# Nanobody variants against a YtzH-like protein

The target is a YtzH-like protein from Halobacillus: MIMMNEKEKETYDDLMKSFKNAVSIEESRYYFGEIQMYLDNLQSTDELPITKPQLEEYQQLRKDLVDSTSKKEVRYYEDQIHEWLNKIHRLS

The starting nanobody, numbered sequentially along its chain, is: QLQLVESGGGLVQAGGSMRLSCAASGSISLLIMGWHRQAPGKQRELVAAIYGDATSYDDSVKGRFTISRDNTKNTVYLQMNSLKVEDTAVYYCARIGFFSLTPSYWGQGTQVTVSS

Backbone model:
């Protein structure tokens, strides 16, 4: 589980807003990458942030996104990854 | 910021063995850690990774190399057996991000040279 203080949550929310408001696939992927790197930097070294099955689920979604060949597929897998992220966070 | 220092490389004859170490400045018990290598003129490639007790290996080293760690020493190891000339490379240790799946915090690397 990733714990965020108020400033960290504000930064995360700003990135999510930029991701949702992106006008191109390239811009959407950019902000998605920024969110992922930000979450990596917030990861605590004291407890496992997610379980192995959750990590494997995420890895498969990432692979499916990379392998996507249409705008529809890209949007679908980005939405699935976004829902996965919301499921494991206590942000909303 | 996590710091990683590789050691243990050197010159070894084909068929020989060598153990690499990667000392971390902090806890690695909850991280995905990987050994990578870069042969002359080639791109850096993942050789082995460890997360908890789970391990994975590139096909070219499976059965010959073993990744392990000692969480009390914050150290990751790569035991390399039955070495081949093709294993000649600079070996790097890195943390792999859970979410980005991108290696980071690269060490300076340690040279492994396998002579025939």
């Amino acid at each position: 589980m990733i714990m965020m203080n108020e400033k960290e949550k504000e930064t995360y929310d700003d990135l999510m807003k930029s991701f949702k408001n992106a006008v191109s696939i390239e811009e959407s992927r950019y902000y998605f990458g920024e969110i992922q790197m930000y979450l990596d930097n917030l990861q605590s070294t004291d407890e496992l942030p997610i379980t192995k099955p959750q990590l494997e689920e995420y890895q498969q979604l990432r692979k499916d996104l990379v392998d996507s060949t249409s705008k529809k597929e890209v949007r679908y897998y980005e939405d699935q990854i976004h829902e996965w992220l919301n499921k494991i966070h206590r942000l909303s | 910021q996590l710091q990683l220092v590789e050691s243990g490389g050197g010159l070894v004859q084909a068929g020989g063995s060598m153990r690499l170490s990667c000392a971390a400045s902090g806890s690695i018990s909850l991280l995905i850690m990987g050994w990578h290598r870069q042969a002359p003129g080639k791109q850096r490639e993942l050789v082995a990774a460890i997360y908890g007790d789970a391990t994975s290996y590139d096909d070219s080293v499976k059965g010959r190399f073993t990744i392990s760690r000692d969480n009390t020493k914050n150290t990751v190891y790569l035991q390399m057996n039955s070495l081949k000339v093709e294993d000649t490379a600079v070996y790097y240790c890195a943390r792999i991000g859970f979410f980005s799946l991108t290696p980071s915090y690269w060490g300076q690397g340690t040279q492994v040279t396998v002579s025939s």

All structures and binding effects described here come from computation, not measurement.

## CDR3 and its supporting loops

What happens when the binder's CDR3 takes the swaps G97H and F99P?

The modelled interaction gets much weaker, so the starting design remains the template, the best design so far. G97 only grazes target D40, but F99 nestles among target I2, Q36, L39, D40, Y58, W84 and L85, and its backbone hydrogen-bonds to D40 and Y58. The variant has no reliable pose, though proline's lack of both an aromatic ring and a backbone NH is a plausible cost.

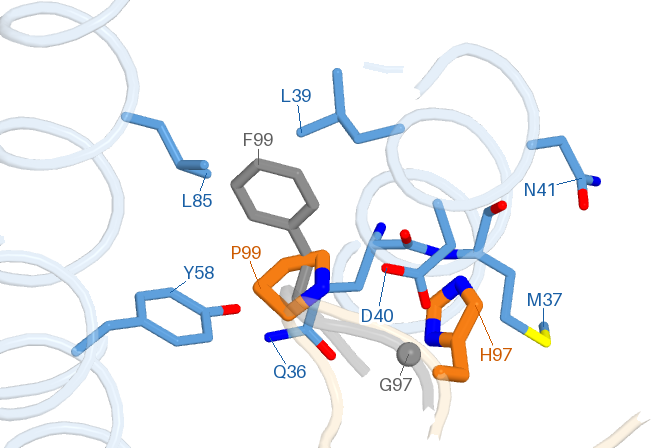
G97H and F99P overlaid on the template near target L39, D40 and Y58, with old side chains gray, new ones orange and target residues blue. These views use one predicted model apiece and draw its polar contacts as dashes; some don't hold up in repeat predictions, and the text doesn't count them.

How does Y51V in CDR2 fare alongside S100K in CDR3?

The calculation strongly disfavors the pair. In the template, Y51 rests on target L55 and hydrogen-bonds to the backbone of target I50, while S100 bonds to target D40. The variant cannot be placed with confidence. Valine lacks tyrosine's reach and hydroxyl, and lysine may be too long here, however well its charge suits D40.

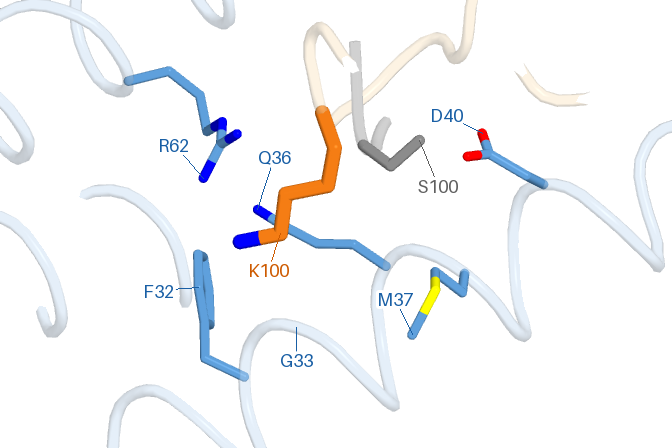
S100K overlaid on the template near target Q36, D40 and R62.

What about I32F in CDR1 with L101A in CDR3?

This round is predicted to be deleterious. I32 touches target L55, and L101 lies against target Q59 and R62. Alanine probably gives up some of that packing, but the new pose is too uncertain to show what either replacement does.

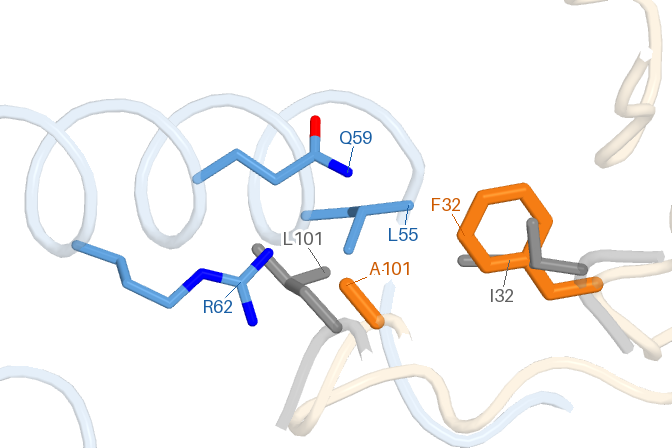
I32F and L101A with target L55, Q59 and R62.

What do the charged swaps Y51E and F99R do?

They make the modelled interaction much weaker, and the template stays. Both original rings meet hydrophobic target residues: L55 for Y51, and a pocket including L39 and W84 for F99. No dependable pose emerges, but burying charges against such surfaces is likely to be costly.

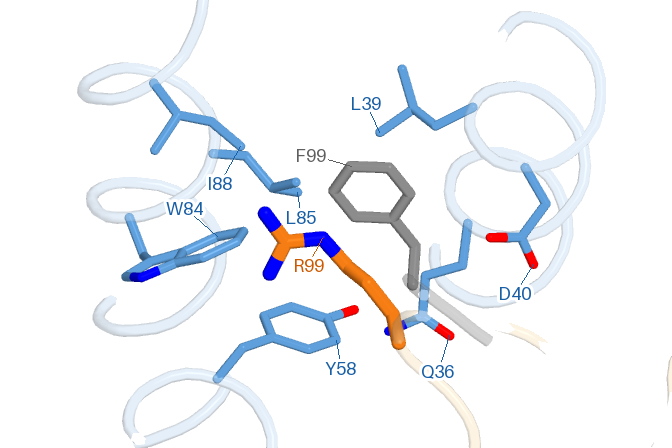
F99R overlaid on the template among target L39, Y58 and W84.

How does the binder respond to A54D in CDR2 with S100T?

The pair is predicted to be beneficial and becomes the new template. Where A54 simply leans on target K52, D54 adds a salt bridge. T100 keeps serine's hydrogen bonds to target D40 and R62, and extends its packing from target Q36 to M37 and D40, presumably through its extra methyl group. Either swap could account for the gain.

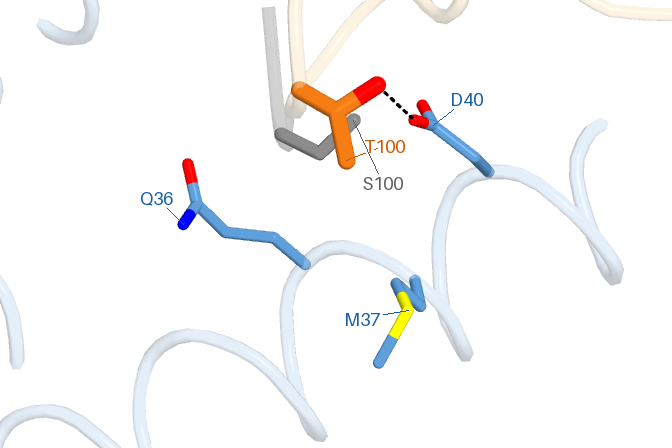
S100T beside target Q36, M37 and D40.

## The surface around target D40 and L55

What follows from F98L and T100P in CDR3?

The result is strongly disfavored by the calculation. F98 covers target I50 and L55, while T100 holds target D40 through both side chain and backbone. The variant's placement is unresolved, but proline has neither a hydroxyl nor a backbone NH to offer D40, and it may also bend the loop.

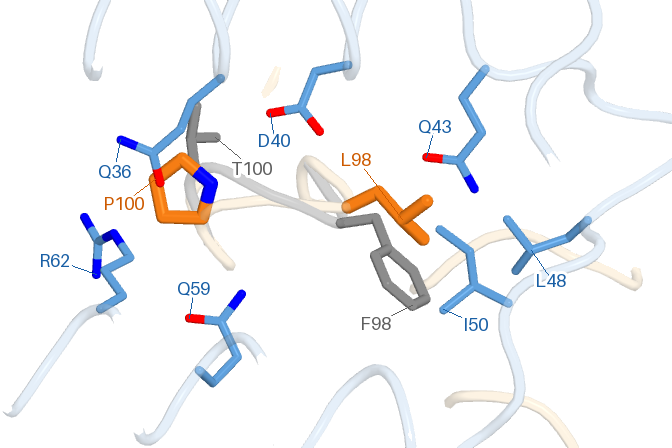
F98L and T100P overlaid on the template near target D40, I50 and R62.

And if the swaps are G97R and F99H?

The modelled interaction weakens sharply, with no trustworthy pose. Arginine may crowd the loop where glycine just brushes target D40. Histidine keeps a ring at binder position 99, but a smaller, more polar one that probably suits target L39 and W84 less well.

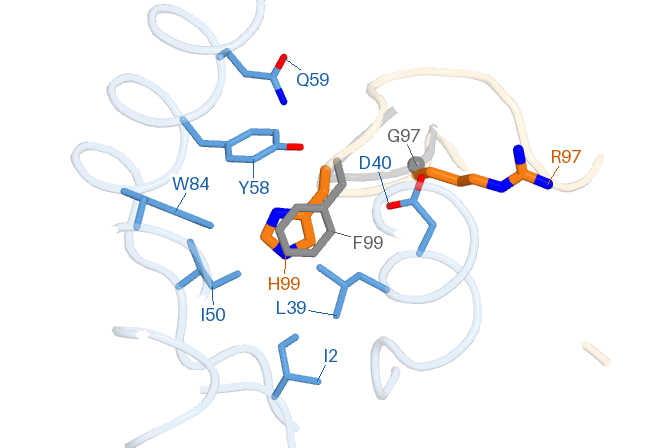
G97R and F99H overlaid on the template near target L39, D40 and W84.

What does F98L do when paired with I32Y?

This combination is strongly favored by the calculation, and both swaps join the template. I32 by now hardly reaches target L55, whereas Y32 lies against it and hydrogen-bonds to target Q59. L98 gives up F98's backbone bond to Q59, keeps the one to target D40, and adds target P49 to its packing on I50 and L55. Binder F99 stops packing against D40.

The two swaps may complement each other around L55, though their shares cannot be separated. Since leucine is accommodated here, T100P looks like the main liability in the earlier F98L round.

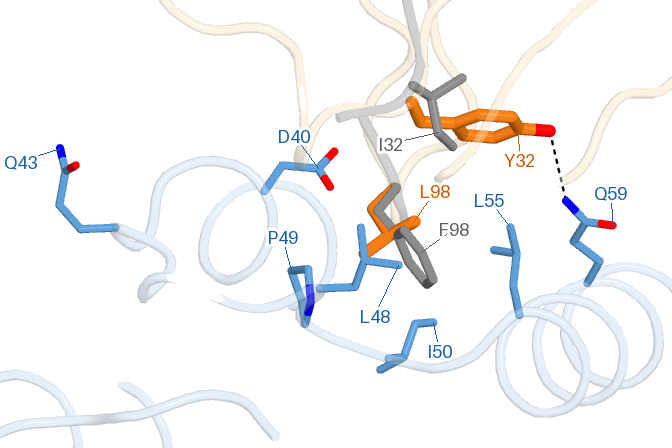
I32Y and F98L with target P49, I50, L55 and Q59.

## CDR3 and the target pocket at Y58

How do G97Y and T100M affect the design?

They are predicted to be highly deleterious. The variant has no convincing pose, so any explanation rests on the template. Methionine cannot reproduce threonine's hydroxyl bond to target D40, and tyrosine adds bulk where glycine, despite scant contact, may let the loop turn tightly.

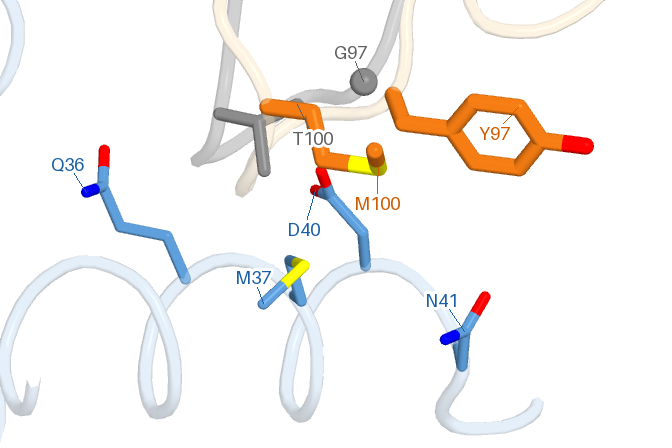
G97Y and T100M overlaid on the template near target Q36, M37 and D40.

What comes of L30I in CDR1 together with F99V?

The modelled interaction gets much weaker. V99 retains the backbone bonds to target D40 and Y58 and still meets Q36, L39 and Y58, but it loses target I2, W84 and I88. I30 keeps target E47 and L48 while losing D46. An underfilled pocket seems the likelier cause, although neither swap is tested alone.

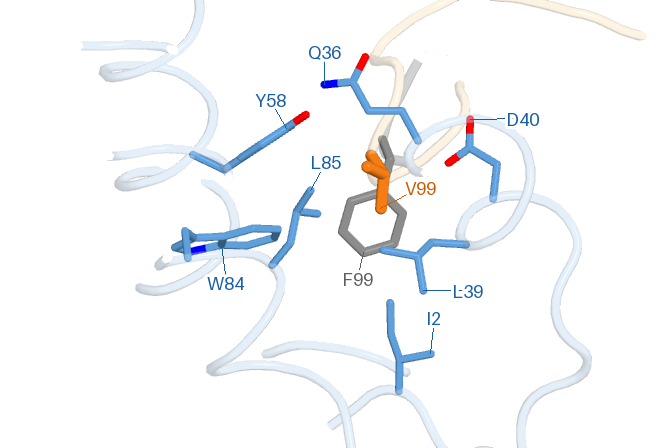
F99V among target I2, L39, Y58 and W84.

What is the effect of two tyrosines, G97Y and F99Y?

The calculation heavily disfavors them and settles on no clear pose. F99Y adds only a hydroxyl, yet that group might lack room or a partner near target W84 and I88. G97Y, beside target D40, could equally be responsible.

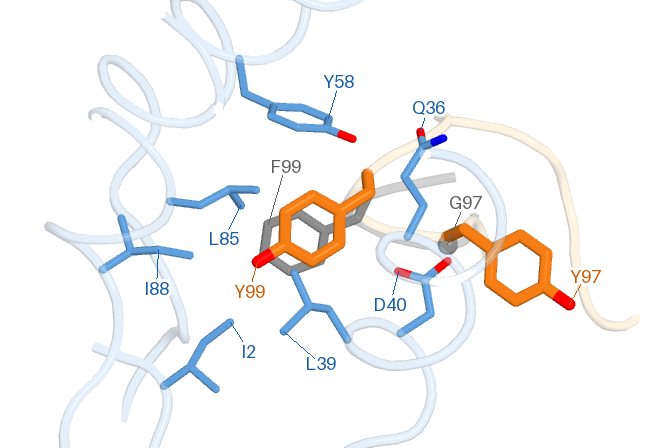
G97Y and F99Y overlaid on the template near target D40, Y58 and I88.

How do the polar swaps L98N and T100H compare with the template?

They are predicted to be very deleterious, and their contacts cannot be assigned reliably. Asparagine is close to leucine in size but seems a poor match for the nonpolar target patch of P49, I50 and L55. Histidine may not fit where threonine tucks against target Q36, M37 and D40.

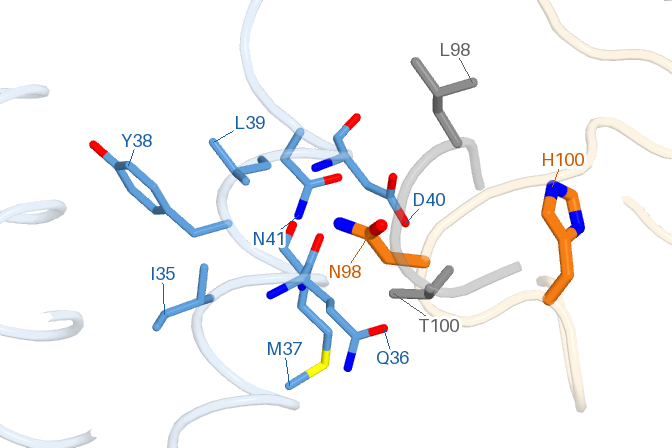
L98N and T100H overlaid on the template near target Q36, M37 and D40.

What if G97Y comes with T100G?

Again the modelled interaction is far weaker, without a credible pose. Glycine at binder position 100 removes the side chain that bonds to target D40 and touches Q36 and M37. All three G97Y variants fare badly, which hints that the loop needs G97, but each carries a second swap.

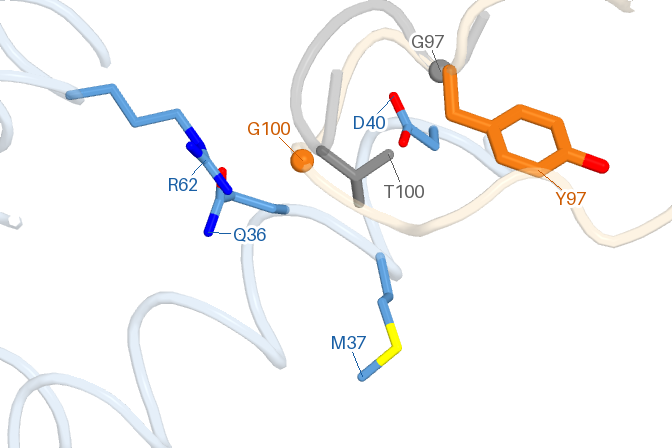
G97Y and T100G overlaid on the template near target Q36, D40 and R62.

## The target's loop at T45 to T51 and the adjoining helix

What changes with L30N and D54G?

The pair is predicted to be about neutral, and the template is kept. L30 lies along target D46, E47 and L48. N30 instead contacts T45, E47 and L48 and hydrogen-bonds to the backbone of T45 and D46, so this loop appears to accept a polar partner. D54, which in this template touches target K52 without a salt bridge, gives way to a glycine that scarcely reaches it. Binder Y51 picks up contact with K52, perhaps compensating.

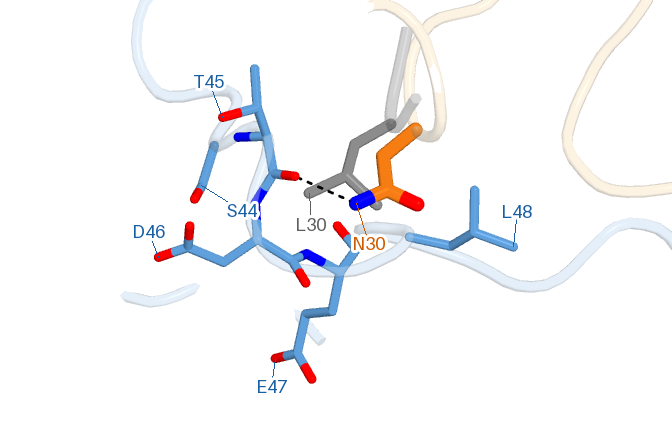
L30N beside target T45, D46, E47 and L48.

Do Y32F and the CDR3 swap R95L make a difference?

The modelled interaction is essentially unchanged, and neither is carried forward. F32 stays on target L55 but loses the hydrogen bond to target Q59. R95 bonds to the backbone of target D40, whereas L95 finds no lasting contact. Both bonds seem dispensable, unless the swaps have offsetting effects.

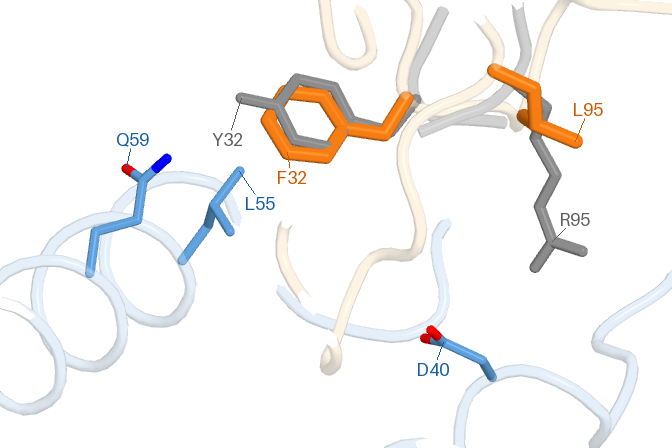
Y32F and R95L with target D40, L55 and Q59.

Where do Y51T and L101G leave the design?

They are strongly disfavored by the calculation, so the template stands. Y51 spans target L48, I50 and L55 and bonds to the I50 backbone, while T51 makes no consistent contact. G101 loses leucine's packing on target Q59 and only skims R62. Both replacements are probably too short to cover their patches.

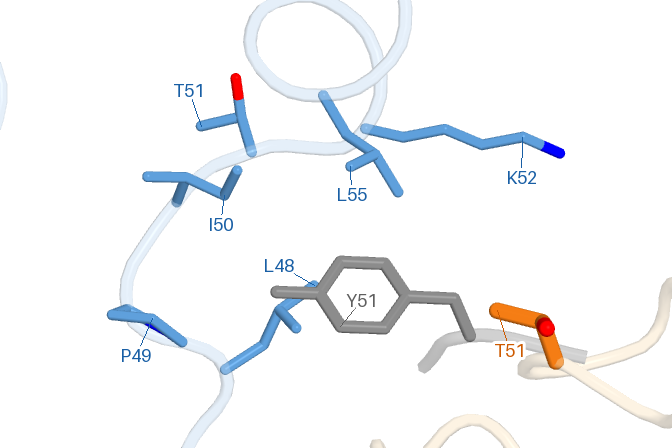
Y51T near target L48, I50 and L55.

## The interface as a whole

The best design overall, strongly favored over the start by the calculation, carries I32Y, A54D, F98L and S100T: QLQLVESGGGLVQAGGSMRLSCAASGSISLLYMGWHRQAPGKQRELVAAIYGDDTSYDDSVKGRFTISRDNTKNTVYLQMNSLKVEDTAVYYCARIGLFTLTPSYWGQGTQVTVSS

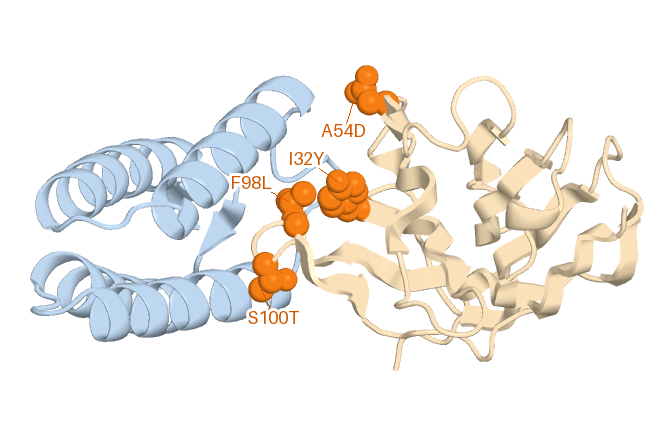
The final complex, with the target pale blue, the binder pale orange and the side chains that differ from the start as orange spheres.

What does this target want from a binder?

The predictions favor a CDR3 that hydrogen-bonds to target D40 while filling the hydrophobic surfaces nearby. That means phenylalanine at binder position 99 for the pocket lined by target L39, Y58 and W84, a hydrophobic residue such as leucine at 98, and a small hydroxyl-bearing residue such as threonine at 100. Around this core, they favor keeping binder G97, Y51 and L101, with an aromatic ring at 32 against target L55. Binder positions 30, 54 and 95 appear more forgiving.

The calculation disfavors variants with proline at 99 or 100, a smaller or more polar residue at 99, bulk at 97 or 100, glycine at 100, or shortened side chains at 51 and 101. Because every round changes two residues, these preferences for single positions remain inferences.